Biochemist: The target is a bacterial protein-tyrosine-phosphatase, with the sequence MIHVLFVCHGNICRSTMSQFVMQYLVEAQQLQDQFYIDSAATSREEIGNDVHYGTKAKLREMNIPFTHHAARQMTKKDYTDFDYLIGMDEANLRNMQRISGGDPQHKIYSLLSFAGRRDSIADPWYTGNFDATFQDVWEGCNALLETLKKEL

The starting minibinder is SEEEERRKRLREEVRIISVKVYQKVQASGNPEAERIRQEYVARIKDAHYDGDAEEALRLALELERIIAEILARQ

The two are predicted to dock like this:
């Protein structure tokens, strides 16, 4: 079983969107027994808050199911427990490095790196543009799943 | 708590400013404005990570002024 943790700043927009898109993609290929998928934040600002309204609206529009998820901060224990820790932008990666004590097992990745891209996924909390963020998340999660299937 | 509610108010102001600035920069097509916007968003996120809601708001207001100046020169 492969354990995947999506991480963004607040754990209400990009990382939750990624979690539910990835869950949808693994279920569509009947791989749900091979993956454990969760999400967390680098900051404490949104702890306890549910998925952002804009994220929910976008997932509904795309017919992607989701559930309640209470925002939580990534811990050092998460670094131990997860096989892949996936950030959305440069600040996420920097803060995940700090939390993990320098990523000694090389488990931290940018989501878009799996699609061969070096740029970041825009934070719709600051842009208001959930469409652009969804397109990037969709591309990244599809590429991630194709890579991880080779590990099965 | 009162401190938690104050932080929420300041974060909401930052969000409103950030979205307005994004829309103006996108409508402008100005690549310098976009580069500056991205730099400031990164700094605002660092301030939020550090729990410094006042600094995040200061940066958002500064960004708004700078973008207005850049776009006025167009």
């Amino acid at each position: 079983m492969i354990h995947v943790l999506f991480v963004c700043h607040g754990n209400i927009c990009r990382s939750t969107m990624s979690q539910f898109v990835m869950q949808y993609l693994v279920e569509a290929q009947q791989l749900q027994d091979q993956f454990y998928i969760d999400s967390a934040a680098t900051s404490r600002e949104e702890i306890g808050n549910d998925v952002h309204y804009g994220t929910k609206a976008k997932l509904r529009e795309m017919n992607i199911p989701f559930t309640h998820h209470a925002a939580r901060q990534m811990t050092k224990k998460d670094y131990t427990d997860f096989d892949y820790l996936i950030g959305m932008d440069e600040a996420n990666l920097r803060n995940m490095q700090r939390i993990s004590g320098g990523d000694p097992q090389h488990k931290i990745y940018s989501l878009l790196s799996f699609a061969g891209r070096r740029d970041s996924i825009a934070d719709p909390w600051y842009t208001g543009n959930f469409d652009a963020t969804f397109q990037d998340v969709w591309e990244g999660c599809n590429a991630l799943l194709e890579t991880l299937k080779k590990e099965l | 708590s009162e401190e938690e509610e104050r932080r929420k108010r300041l974060r909401e102001e930052v969000r409103i400013i950030s979205v307005k600035v994004y829309q103006k920069v996108q409508a402008s097509g100005n690549p310098e404005a976009e580069r500056i916007r991205q730099e400031y968003v990164a700094r605002i996120k660092d301030a939020h990570y550090d729990g410094d809601a006042e600094e995040a708001l200061r940066l958002a207001l500064e960004l708004e002024r700078i973008i207005a100046e850049i776009l006025a020169r167009q």

Structural biologist: Every structure, gain, loss and neutral effect here is a computational estimate, not a measurement.

Biochemist: In the first trial, does leucine in place of the binder's Val19 affect binding?

Structural biologist: It seems to: predicted binding weakens. Val19, on helix 1, rests against the target's Thr127 and Gly128 and shares a backbone hydrogen bond with its Tyr126. Leucine yields no reliable pose, perhaps because its longer side chain fits poorly there. The starting design remains the reference, our best so far.

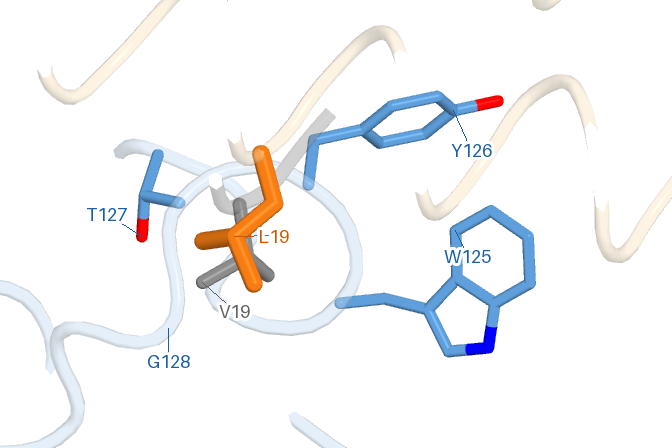
Leucine (orange) in place of the binder's Val19 (gray), with target residues Trp125, Tyr126, Thr127 and Gly128 in blue. Each close-up shows one of several predicted models, with close polar atoms joined by dashes; a bond that most other predictions lack is treated as absent in the text.

Biochemist: Glutamine in place of Lys45: gain, loss, or wash?

Structural biologist: A predicted gain, and the new reference. On helix 2, Lys45 forms salt bridges with the target's Asp89 and Asp123, but lies near its positive Arg14. Glutamine gives up the bridges and stays against target Tyr126. Relief from repulsion may outweigh the lost attraction.

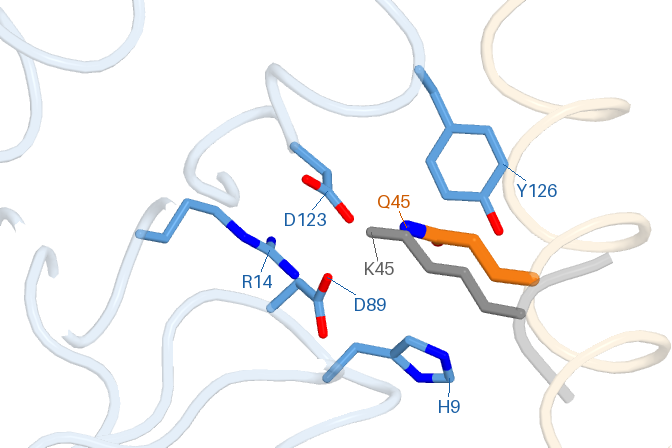
Glutamine in place of Lys45, with target Arg14, Asp89, Asp123 and Tyr126.

Biochemist: With lysine in place of Ala27, is binding tighter or looser?

Structural biologist: Tighter, by prediction, so lysine stays. Neither residue makes a steady target contact from this helix 1 position, which leaves the gain unexplained.

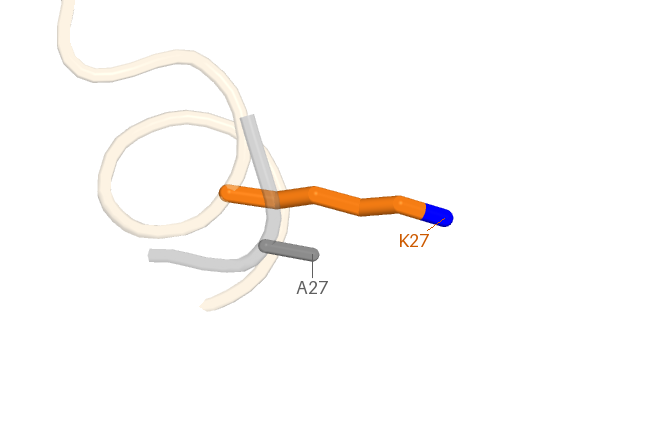
Lysine in place of Ala27, with no target residue close enough to draw.

Biochemist: Tell me whether glutamate in place of Gln38 affects binding.

Structural biologist: It seems to: computed binding improves, and the substitution is kept. Neither side chain consistently reaches the target from helix 2 here, so the contacts offer no reason.

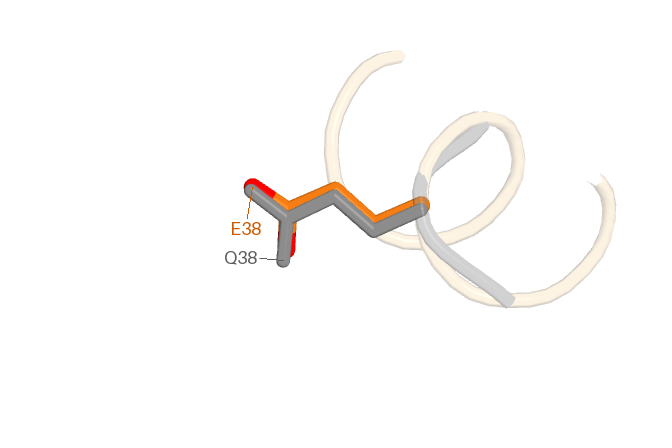
Glutamate in place of Gln38, with no target residue nearby.

Biochemist: A quick check on phenylalanine in place of His48: gain, loss, or wash?

Structural biologist: A large predicted loss, so the reference stands. His48, on helix 2, lies against the target's Glu45, Trp125 and Tyr126 and hydrogen-bonds to that tyrosine. Phenylalanine keeps only the Trp125 contact, and a hydrogen bond the reference makes from binder Gln45 to target Asp123 also goes. Histidine's polar ring appears useful in this setting.

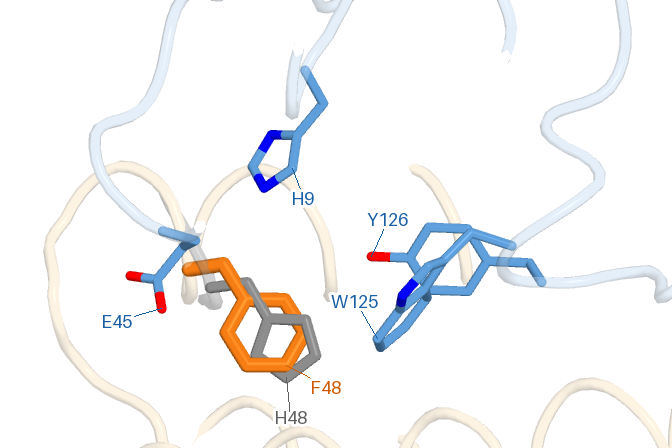
Phenylalanine in place of His48, with target Glu45, Trp125 and Tyr126.

Biochemist: Does tyrosine in place of Asp46 make the binder hold more tightly or more loosely?

Structural biologist: Far more loosely in the prediction, so aspartate stays. From helix 2, Asp46 forms a salt bridge with the target's Arg94, whereas tyrosine finds no lasting partner. Losing that charge pair is the likely cost.

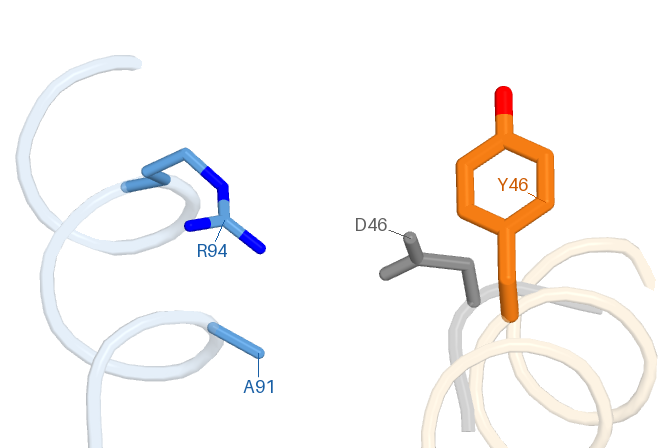
Tyrosine in place of Asp46, with target Ala91 and Arg94.

Biochemist: Does arginine in place of Glu4 change anything?

Structural biologist: It doesn't appear to: predicted binding is about the same, and the reference keeps glutamate. Neither residue engages the target from the start of helix 1, which may be why reversing the charge matters little.

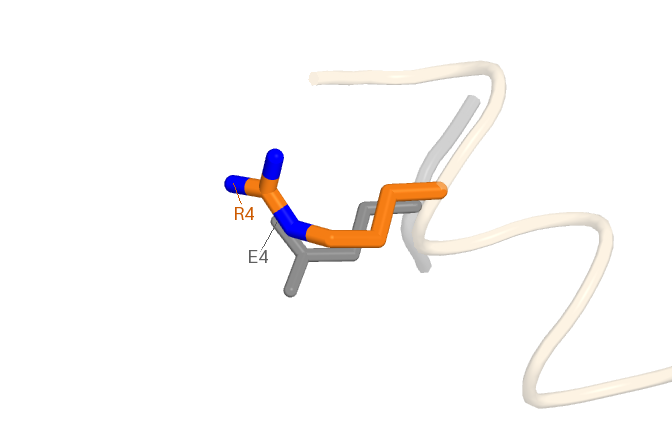
Arginine in place of Glu4, with no target residue nearby.

Biochemist: Isoleucine in place of Arg15: gain, loss, or wash?

Structural biologist: A large computed loss, and arginine stays. Arg15, on helix 1, lies against the target's Trp125, while the isoleucine variant cannot be placed with confidence. A long, positive side chain can lie along an aromatic ring, which short, branched isoleucine probably cannot imitate.

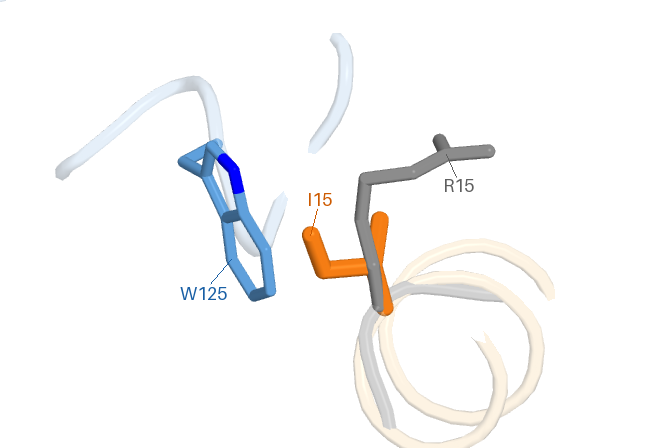
Isoleucine in place of Arg15, laid onto the earlier design's pose, with target Trp125.

Biochemist: Take isoleucine in place of Val19, phenylalanine in place of His48 and aspartate in place of Tyr49 together. Tighter or looser than the reference?

Structural biologist: Predicted to be tighter, so all three carry forward. Ile19 preserves valine's contacts, perhaps because both branch next to the backbone. Phe48 only grazes target Tyr126. Asp49 trades tyrosine's packing against the target's Thr42, Ser43 and Asn95 for a hydrogen bond to its His9.

Elsewhere, binder Arg7 gains a salt bridge with target Glu45, and binder Gln45 meets target His9 but loses its bond to target Asp123. The bridge from binder Asp46 to target Arg94 also goes. No single substitution can take the credit, and phenylalanine alone is unfavorable, so context seems to matter.

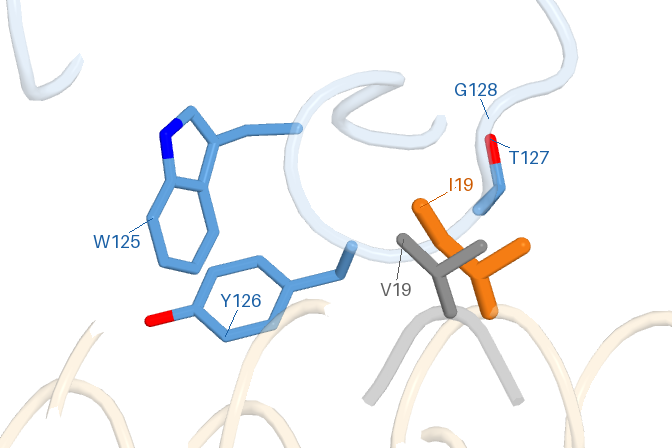
Isoleucine in place of Val19, with target Trp125, Tyr126, Thr127 and Gly128.

Biochemist: Tell me whether phenylalanine in place of Arg37 affects binding.

Structural biologist: It seems to: modelled binding improves, giving a new reference. Arg37, on helix 2, only brushes the target's Thr127, whereas phenylalanine settles against its Tyr126, plausibly giving that ring a better nonpolar neighbor.

Hydrogen bonds also appear from binder Ser18 to the backbone of target Tyr126, binder Glu38 to target Ser120, and binder Gln45 to target Asp123. In exchange, the binder's Ile19 and Tyr22 lose touch with the target's Thr127 and Asn129, respectively.

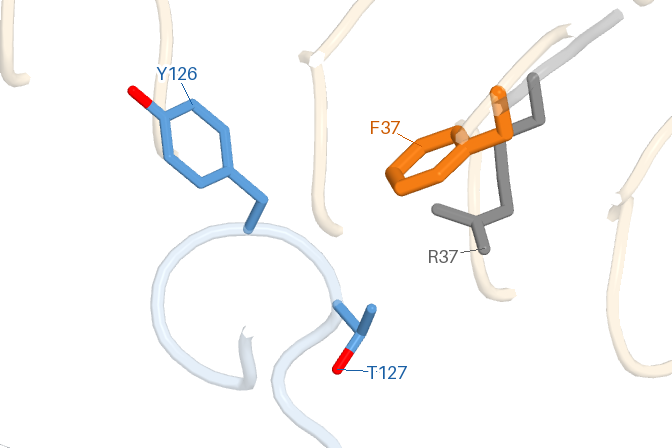
Phenylalanine in place of Arg37, with target Tyr126 and Thr127.

Biochemist: Is glutamate in place of Ala42 a gain, a loss, or a wash?

Structural biologist: A predicted loss, so alanine stays. Ala42, on helix 2, hardly reaches the target's Ala91. Glutamate packs there and adds a salt bridge to target Arg94, but binder Glu38 loses its bond to target Ser120. The new bridge may not repay that loss and the cost of partly burying a charge.

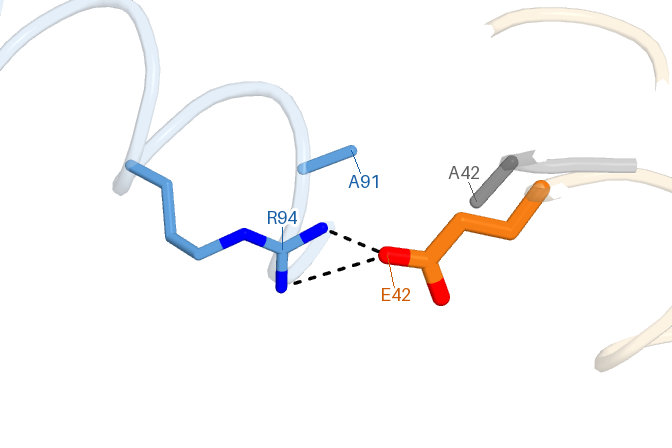
Glutamate in place of Ala42, with target Ala91 and Arg94.

Biochemist: Does alanine in place of Gln45 tighten or loosen binding?

Structural biologist: It is expected to loosen it, so glutamine stays. Gln45 sits against the target's His9 and Tyr126 and hydrogen-bonds to its Asp123. Alanine only skims the rings and cannot make that bond, and binder Glu38 lets go of target Ser120. This suggests that the position needs reach and polarity as well as neutrality.

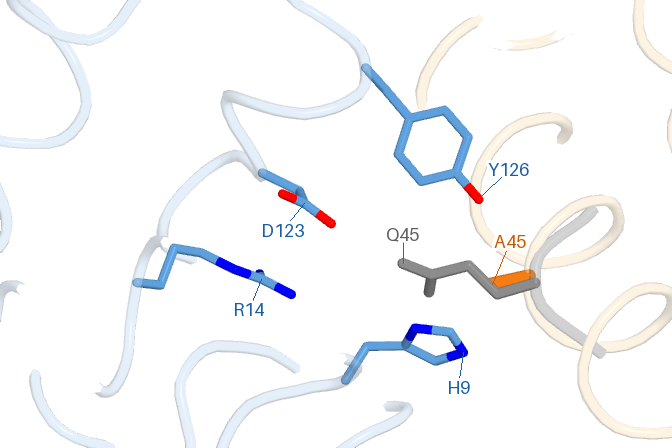
Alanine in place of Gln45, with target His9, Arg14, Asp123 and Tyr126.

Biochemist: Does phenylalanine in place of Arg11 affect binding?

Structural biologist: It seems to: predicted binding weakens sharply, and the reference stands. Arg11, on helix 1, packs against the target's Glu45 and Trp125 and forms salt bridges with its Glu45 and Glu46. Phenylalanine keeps the packing without the bridges, pointing to charge as the missing ingredient.

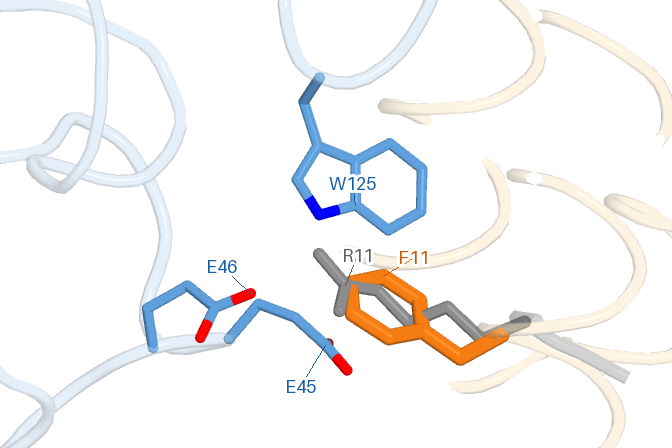
Phenylalanine in place of Arg11, with target Glu45, Glu46 and Trp125.

Biochemist: And lysine in place of Arg11: gain, loss, or wash?

Structural biologist: A computed wash, so arginine stays. Lysine reproduces the packing and the salt bridges, supporting the idea that this acidic patch wants a long, positive side chain of either kind.

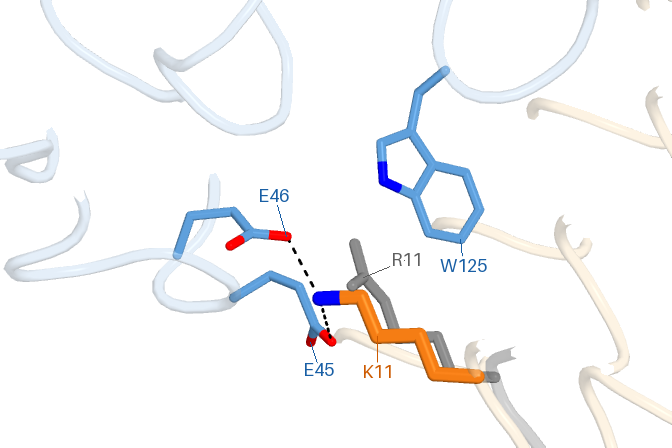
Lysine in place of Arg11, with target Glu45, Glu46 and Trp125.

Biochemist: With tyrosine in place of Val41, tryptophan in place of Gln45 and threonine in place of Phe48, is binding tighter or looser?

Structural biologist: Far looser, by prediction, and none is kept. In the reference, Val41 and Gln45 both press on target Tyr126, Gln45 bonds to target Asp123, and Phe48 makes only glancing contact. The variant has no dependable pose. Larger rings may crowd that tyrosine, but this trial cannot separate the substitutions.

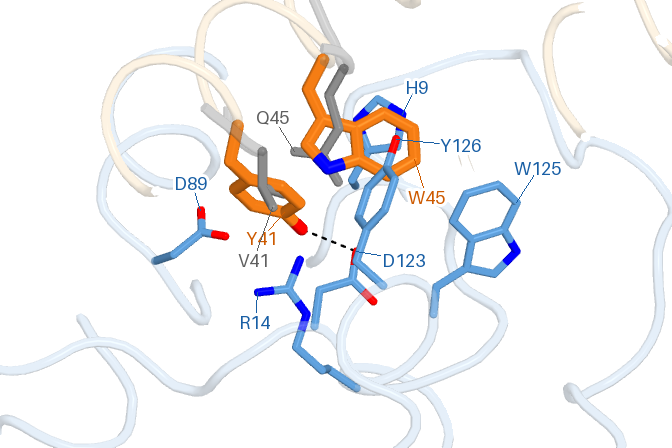
Tryptophan in place of Gln45 and tyrosine in place of Val41, with target His9, Asp123, Trp125 and Tyr126.

Biochemist: Tell me whether binding changes with glutamine in place of Ile19, isoleucine in place of Val41 and tyrosine in place of Asp49.

Structural biologist: It seems to: modelled binding weakens greatly, so the reference holds. Gln19 adds a hydrogen bond to the backbone of target Trp125, and Ile41 still meets target Tyr126. Tyr49 exchanges the bond to the target's His9 for packing against its Thr42 and Asn95, and binder Asp50 gains a bridge to target Arg98.

However, binder Phe37 leaves target Tyr126, and binder Glu38 loses target Ser120. These losses may outweigh the additions, though no one substitution can be blamed.

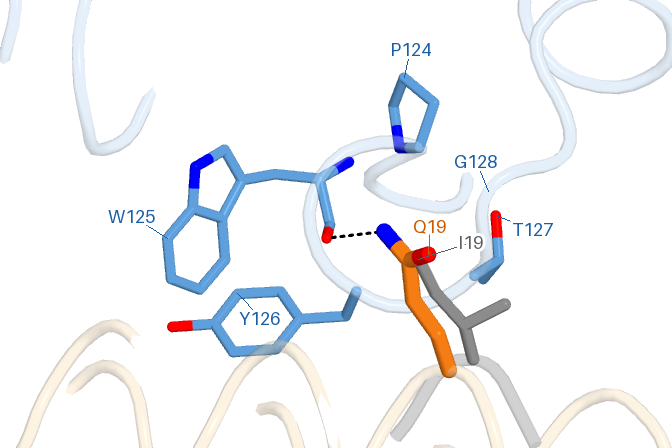
Glutamine in place of Ile19, with target Trp125, Tyr126 and Gly128.

Biochemist: Alanine in place of Val41: gain, loss, or wash?

Structural biologist: A large predicted loss, so valine stays. Val41 packs against target Tyr126 from helix 2, while alanine scarcely reaches it, and binder Gln45 loses its bond to target Asp123. The smaller side chain probably leaves a gap beside the ring.

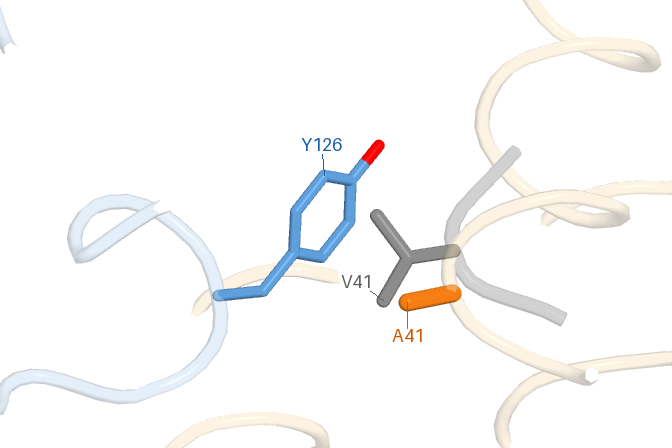
Alanine in place of Val41, with target Tyr126.

Biochemist: Which design comes out best overall?

Structural biologist: Its sequence is SEEEERRKRLREEVRIISIKVYQKVQKSGNPEAERIFEEYVARIQDAFDDGDAEEALRLALELERIIAEILARQ

It carries Ile19, Lys27, Phe37, Glu38, Gln45, Phe48 and Asp49. It is predicted to bind far better than the starting design, with a confidently modelled interface.

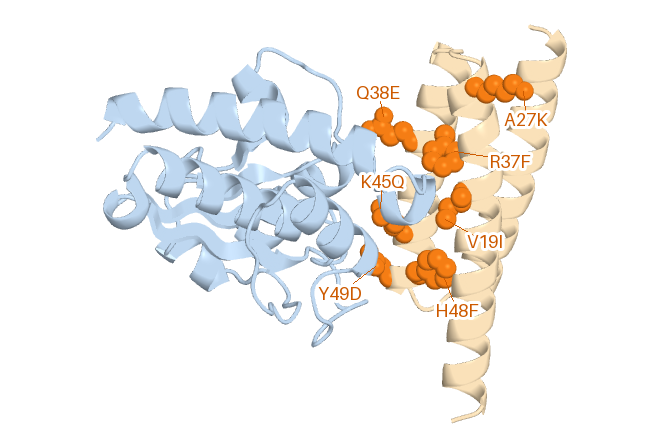
The final complex, with the target pale blue, the binder pale orange and the side chains that differ from the start as orange spheres.

Biochemist: So what does this target want from a binder?

Structural biologist: The predictions favor a snug enclosure of the target's Tyr126 by the binder's Ser18, Phe37, Val41, Ile44 and Gln45. That means an aromatic ring at 37, a compact branched side chain at 41, and a neutral, polar one at 45 that reaches target Asp123. Valine or isoleucine suits binder position 19, where the backbones hydrogen-bond.

Around this core, they favor arginine or lysine at binder position 11 facing the target's Glu45 and Glu46, and arginine at 15 against its Trp125. In the best design, the binder's Arg7, Glu38 and Asp49 add polar links to the target's Glu45, Ser120 and His9, respectively.

They disfavor a positive charge near target Arg14 and, on the binder, leucine at 19, glutamate at 42, tyrosine at 46, loss of the charge at 11 or 15, and shrinking 41 or 45 to alanine. An extra contact is no guarantee of better predicted binding, especially when existing ones are lost along the way.